# A nanobody on the strands of an H-type lectin domain

The binder covers a patch of strands and neighbouring loops on its target, an H-type lectin domain-containing protein. This surface is rich in positively charged lysine and arginine, with hydrophobic side chains among them.

Target sequence: MKIQSGTAKAGHNDPDWELHKGHGPRTHRFVVKFPEPFSVPPTVTASLAGFEAQSKELENFRLEVRVVKAEHDKFKLEYKTSGYMKVMNITVTWLAHGA

Starting nanobody: QVQLVESGGGLAKPGGSLRLSCVATGTISSNNDMGWYRQAPGKDRELVAEIFVGGGKDYADSVKGRFTISRDDAKNAVYLQMSDLKSEDTAVYYCNIDEIDPDSPSGDSINYWGQGTRVTVSS

Modelled complex:
């Protein structure tokens, strides 16, 4: 049994970040690499630790965090937002366990 | 029925450039990740670059700063601009599209692969 954990920080300073622009449903997907590979794809849990956002309009804020797919050496993390919410930064903590 | 058509491979000299293109035919959902893999003789297939839905990117360490991946969603196309080519870049390059089920909690997906395009870098 191998356990690894970490923090993923992402935001508008990243060249591919678009969640601070536009409106409506928007998705950002990226890779988090494990410090050491697992022998098989592990189980990964990710939790929102914090975020910074702006909005021009009064509306419900929606921000979703999802682990999309795990592989031996990395996993894909996905953020979704909607409306006029401009998501500037997100911090997610993650835990991975497996062989 | 989905088919991936690759182009742009060929012979290059060290320091040269090539641009690979891959266009998908048929219907693919917009929830997909696209990428390029390569396989050199006697080696396992390895990821070169991947571009995700939303525009996020990931590169193999060996190609960072030299290769650029991009996509055109209207054409269902993915591109790899290769610059500063080295002999170790010699391989067959394969296009991949990973169509991810947005409703699957486990991230179930369908992978489509091209037939490959050869890149040879020789002095």
């Amino acid at each position: 049994m191998k356990i690894q954990s970490g923090t993923a920080k992402a935001g508008h300073n990243d060249p591919d970040w678009e969640l601070h622009k536009g409106h409506g449903p928007r998705t950002h997907r990226f890779v988090v690499k494990f410090p050491e590979p697992f022998s098989v794809p592990p189980t990964v849990t990710a939790s929102l630790a914090g975020f910074e956002a702006q909005s021009k309009e009064l509306e419900n804020f929606r921000l979703e965090v999802r682990v999309v797919k795990a592989e031996h050496d990395k996993f894909k993390l996905e953020y979704k937002t909607s409306g006029y919410m401009k998501v500037m930064n997100i911090t997610v903590t993650w835990l991975a366990h497996g062989a | 029925q989905v088919q991936l058509v690759e182009s742009g491979g060929g012979l290059a000299k060290p320091g040269g450039s090539l641009r690979l293109s891959c266009v998908a035919t048929g219907t693919i959902s917009s929830n997909n990740d696209m990428g390029w893999y390569r396989q050199a003789p006697g080696k396992d297939r390895e990821l070169v670059a991947e571009i995700f839905v939303g525009g996020g990117k990931d590169y193999a360490d060996s190609v960072k700063g030299r290769f650029t991946i991009s996509r055109d969603d209207a054409k269902n196309a993915v591109y790899l601009q290769m610059s500063d080519l080295k002999s170790e870049d010699t391989a067959v390059y394969y296009c991949n599209i990973d169509e991810i089920d947005p409703d699957s909690p486990s991230g179930d997906s369908i992978n489509y692969w091209g037939q490959g395009t050869r890149v040879t870098v020789s002095s």

Numbering is sequential along each chain, without an antibody scheme. All structures and binding outcomes here are computed predictions, not measurements.

At the start, binder D33, E50, D58 and D98 form salt bridges with the patch, while F52 and V53 in CDR2 rest against target R29. Each mutant edits the best binder so far, called the incumbent.

## 1. After D58→W and D98→Y, is the binder predicted to attach better?

No, far less well. In the incumbent, D58 in CDR2 pairs with target K33 and K74, and D98 in CDR3 with K69 and K76. The mutant has no reliable pose. Losing these charge pairs is a likely cause, though neither edit is isolated.

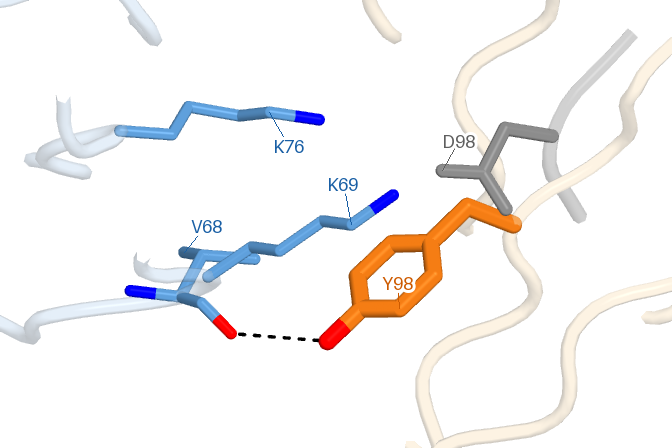
D98→Y beside target V68, K69 and K76, with the old side chain gray, the new one orange and target residues blue. Each close-up shows one of several predicted models, with close polar atoms joined by dashes; a bond that most other predictions lack is treated as absent in the text.

## 2. Does the mutant with F52→L and N111→D show enhanced predicted affinity?

Yes, and it becomes the incumbent. L52 keeps the packing on target R29, F30 and K76 but releases V31. In CDR3, N111 grazes target K69, whereas D111 has no steady partner here.

Binder E50 gains a salt bridge to target K74, and binder V53 gains packing on T27 and a backbone-to-backbone hydrogen bond with R29. The smaller leucine may let CDR2 settle closer, although this pair cannot apportion credit.

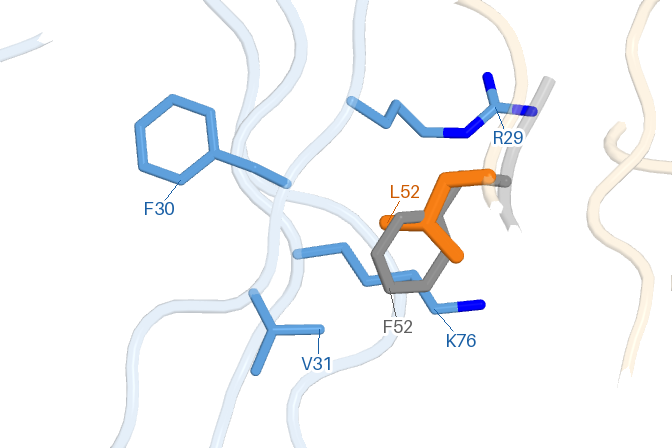
F52→L beside target R29, F30, V31 and K76.

## 3. Following I100→L, how does modelled binding compare with the incumbent's?

It is worse. This CDR3 side chain moves from target R29 to V68, and binder S109 loses its hydrogen bond to target K69. Leucine's different branching may shift the loop.

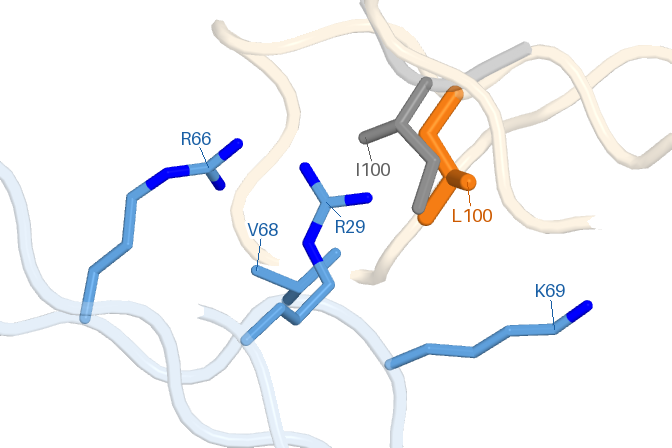
I100→L beside target R29, V68 and K69.

## 4. Is the binder expected to attach better after G56→S?

Yes, and the edit joins the incumbent. Glycine in CDR2 only brushes target D16, H28 and R29, while serine rests against F30. Binder K57 and D101 gain backbone hydrogen bonds to target D16 and R66, respectively. A small side chain plausibly fills a gap and steadies the loop.

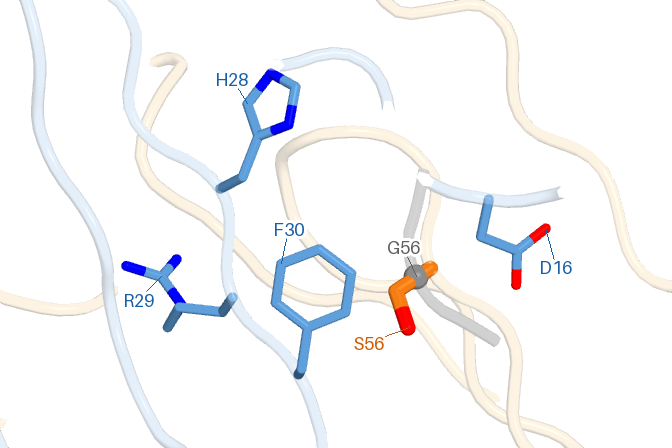
G56→S beside target D16, H28, R29 and F30.

## 5. Does G54→D enhance predicted affinity?

No, it is greatly diminished. G54 in CDR2 skims target D16, E18, T27 and H28, and with aspartate no convincing complex emerges. The loop may need glycine's small size or backbone freedom, and the nearby acids could add repulsion.

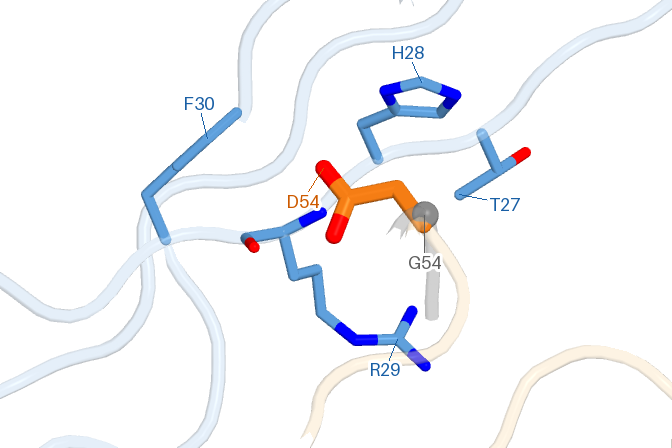
G54→D laid onto the incumbent's pose, beside target T27, H28, R29 and F30.

## 6. How does computed binding compare after S104→F?

It is far worse. The backbone hydrogen bond from this CDR3 position to target R66 gives way to packing on that arginine. Binder D103 picks up a backbone bond to R66, but binder V53 leaves target H28. The bulky ring may disturb the fit beyond its own loop.

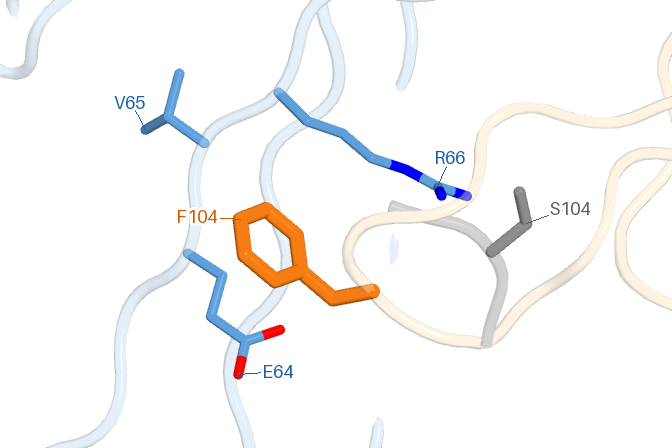
S104→F beside target E64, V65 and R66, with the incumbent laid onto the mutant's pose.

## 7. After S56→A, is the binder predicted to attach better?

No, about as before, so serine stays. Alanine retains the packing on target F30 and also meets D16, suggesting that a small side chain matters more here than a hydroxyl.

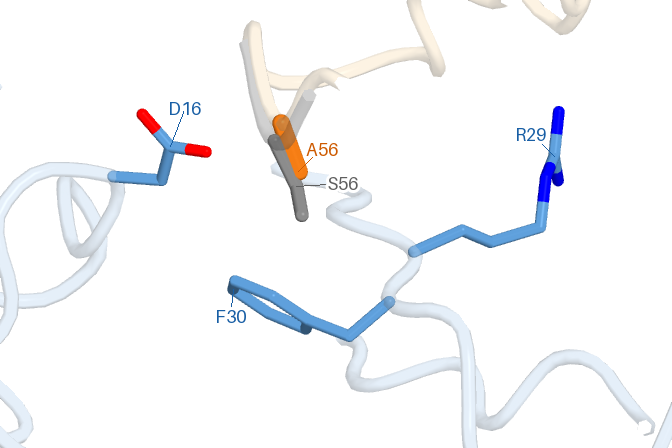
S56→A beside target D16, R29 and F30.

## 8. Do V53→I and P102→D enhance modelled affinity?

No, it is diminished. I53 keeps its contacts with target T27 and R29 but loses H28. In CDR3, position 102 trades a backbone hydrogen bond to target K80 for a salt bridge. This pair alone cannot show which change is costly.

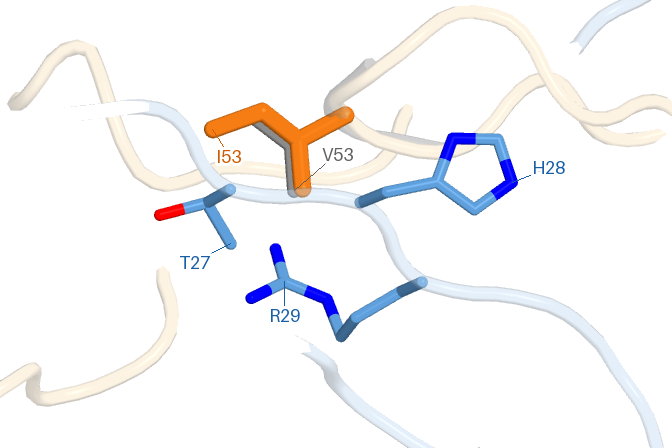
V53→I beside target T27, H28 and R29.

## 9. Following L52→K, how does predicted binding compare?

It is far worse. Leucine nestles against target R29, F30 and K76, whereas the mutant cannot be placed with confidence. Lysine probably brings an unwelcome positive charge near two others.

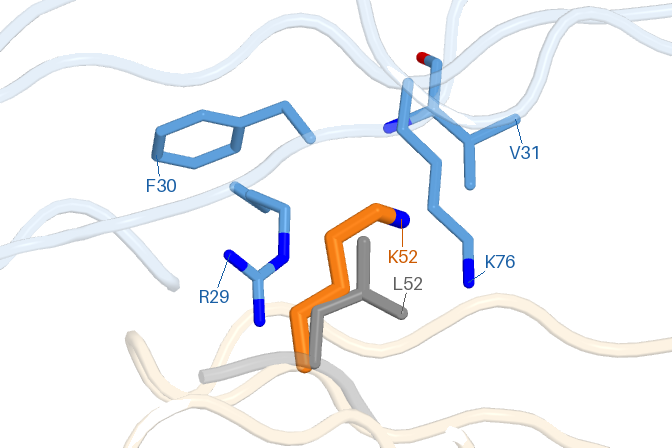
L52→K laid onto the incumbent's pose, beside target R29, F30, V31 and K76.

## 10. With E50→D and P102→E, is the binder expected to attach better?

No, much less well. E50 in CDR2 bridges to target K74 and K76, and P102 makes its backbone bond to K80. The mutant has no dependable pose. Aspartate may be too short to reach the lysine pair, but either edit could be responsible.

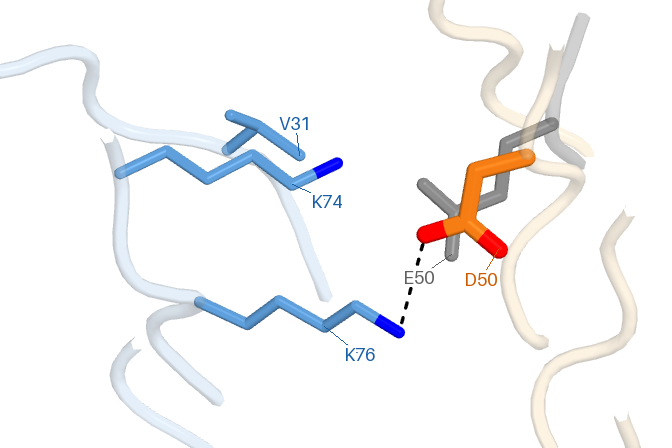
E50→D beside target V31, K74 and K76.

## 11. Does the mutant with L52→F and D58→S show enhanced computed affinity?

No, it is diminished. Phenylalanine regains target V31, while S58 gives up the salt bridge to K33. Binder V53 loses target H28 and its backbone bond with R29. Binder S56 swaps target F30 for D16 and a hydrogen bond to R29's backbone, and binder D33 gains packing on R29. Together, the edits appear to reseat CDR2.

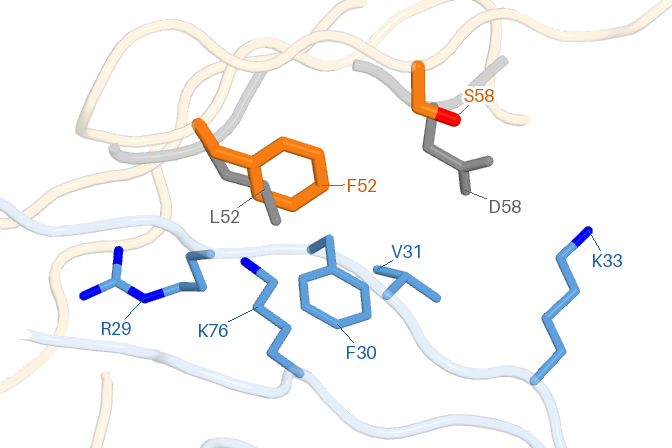
L52→F and D58→S beside target R29, F30, V31, K33 and K76.

## 12. How does modelled binding compare after S56→G and P102→D?

It is worse. Glycine now only grazes target F30, and binder V53 loses target H28. D102 gains a salt bridge to target K80 and a backbone bond to R66, and binder G54 a backbone bond to H28. These gains apparently fail to offset the losses.

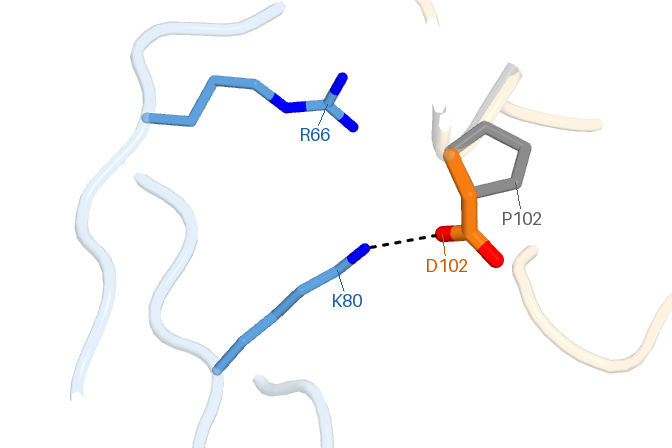
P102→D beside target R66 and K80.

## 13. After S56→T, is the binder predicted to attach better?

No, far less well. Threonine still lies against target F30 and even adds a hydrogen bond to R29's backbone, so the contacts do not explain the drop. Since serine and alanine both suit this spot, branching may be the difficulty.

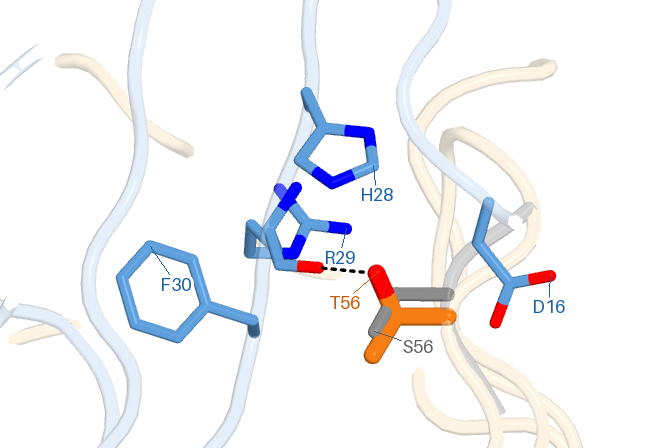
S56→T beside target D16, H28, R29 and F30.

## 14. Does G54→A enhance expected affinity?

No, it falls sharply. Just one added methyl group near target D16, T27 and H28 leaves the pose uncertain. Alanine is uncharged, which points to crowding or backbone shape as a problem shared with aspartate.

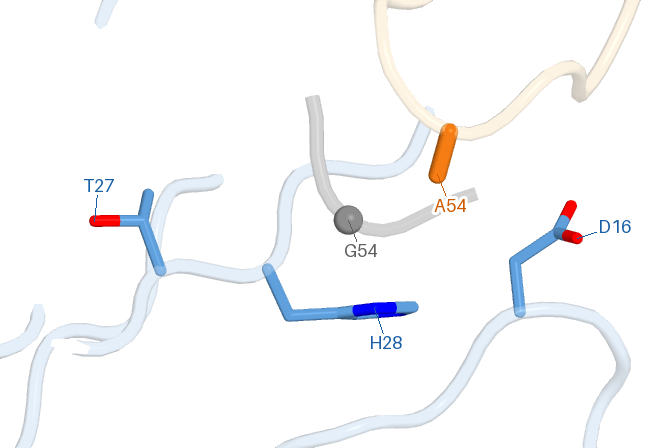
G54→A beside target D16, T27 and H28.

## 15. Following P102→D alone, how does predicted binding compare?

It is worse. A salt bridge again replaces the backbone bond to target K80, so proline's rigidity may be worth more than the charge pair. This edit could by itself account for the setbacks in mutants 8 and 12.

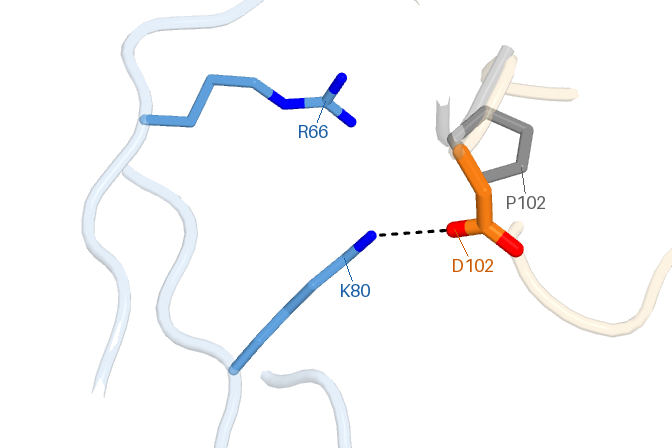
P102→D beside target R66 and K80.

## 16. Is the binder expected to attach better with L52→F alone?

No, far less well. Leucine's fit against target R29, F30 and K76 gives way to an uncertain pose, supporting a role for leucine in mutant 2. The contacts leave unexplained why phenylalanine costs less alongside D58→S in mutant 11.

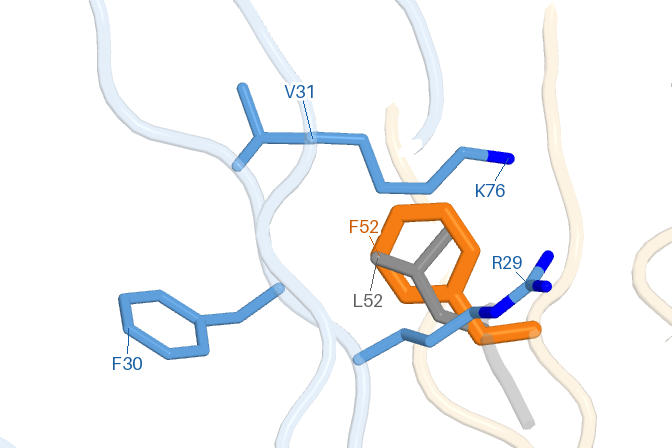
L52→F beside target R29, F30, V31 and K76.

## 17. Do D33→E and G54→N enhance computed affinity?

No, it is greatly diminished. D33 in CDR1 pairs with target R29 and K76, and the mutant has no trustworthy placement. Glutamate keeps the charge but adds length. Its effect is unclear, because losing G54 could be enough.

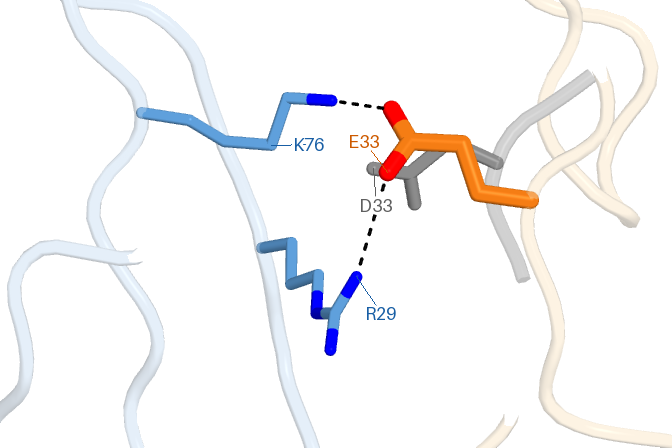
D33→E beside target R29 and K76.

## 18. How does modelled binding compare after D33→Q and P105→Y?

It is far worse. Glutamine cannot form D33's salt bridges, and tyrosine replaces a CDR3 proline that lightly touches target R66 and V67. No reliable complex emerges, perhaps through lost charge, altered loop shape or both.

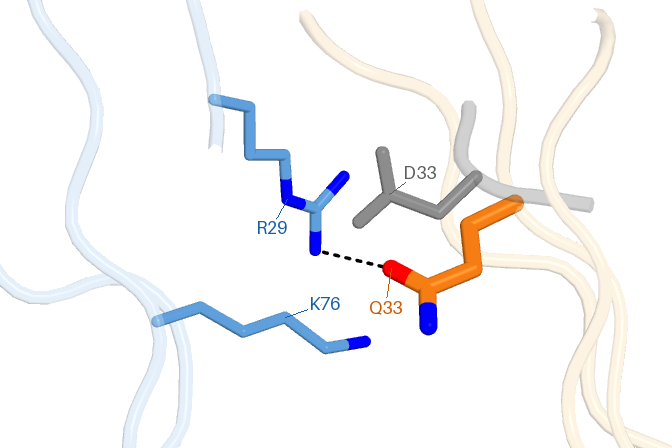
D33→Q beside target R29 and K76.

## 19. After E50→P and L52→P, is the binder predicted to attach better?

No, much less well. The edits remove the acid facing target K74 and K76 and the leucine against R29, F30 and K76, leaving the pose unresolved. Prolines lack a backbone hydrogen-bond donor and may also distort CDR2.

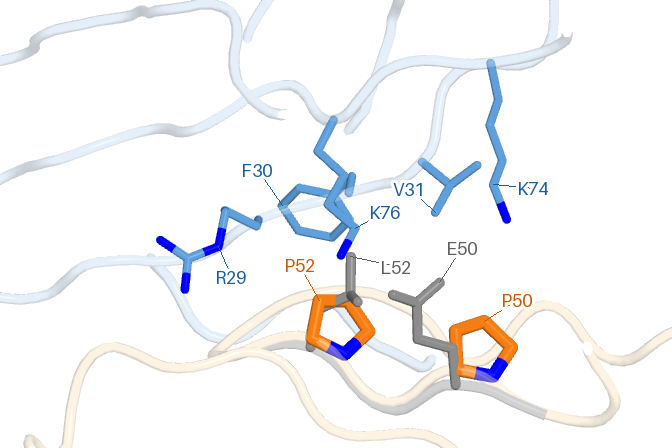
E50→P and L52→P laid onto the incumbent's pose, beside target R29, F30, K74 and K76.

## What this target wants from a binder

The best design is mutant 4, carrying F52→L, G56→S and N111→D. It is predicted to bind far better than the start, with moderate confidence in its interface.

Final sequence: QVQLVESGGGLAKPGGSLRLSCVATGTISSNNDMGWYRQAPGKDRELVAEILVGGSKDYADSVKGRFTISRDDAKNAVYLQMSDLKSEDTAVYYCNIDEIDPDSPSGDSIDYWGQGTRVTVSS

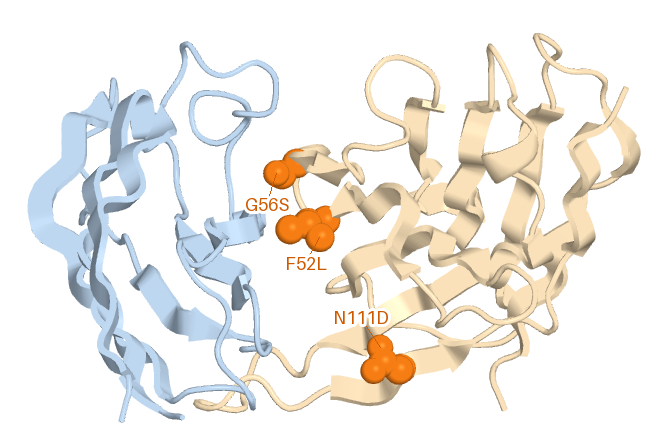
The final complex, with the target pale blue, the binder pale orange and the side chains changed from the start as orange spheres.

The predictions favor well-placed acids opposite the target's positive charges: binder D33 against R29 and K76, E50 against K74 and K76, D58 against K33, and D98 against K69. Binder D111 also pairs with K69 in the final model, though its own contribution is untested.

They also favor a compact CDR2 along target T27 to F30. That means leucine at 52, glycine at 54, and serine or alanine at 56, with V53 bonded backbone to backbone with target R29 and K57 paired with target D16. In CDR3, they favor keeping I100, P102 and S104, which meet target R29, K80 and R66, respectively.

They disfavor a side chain at 54, threonine at 56, lysine or phenylalanine at 52, and phenylalanine at 104. Even on this positive surface, an extra acid can lower predicted affinity, as aspartate at 102 does despite its new salt bridge.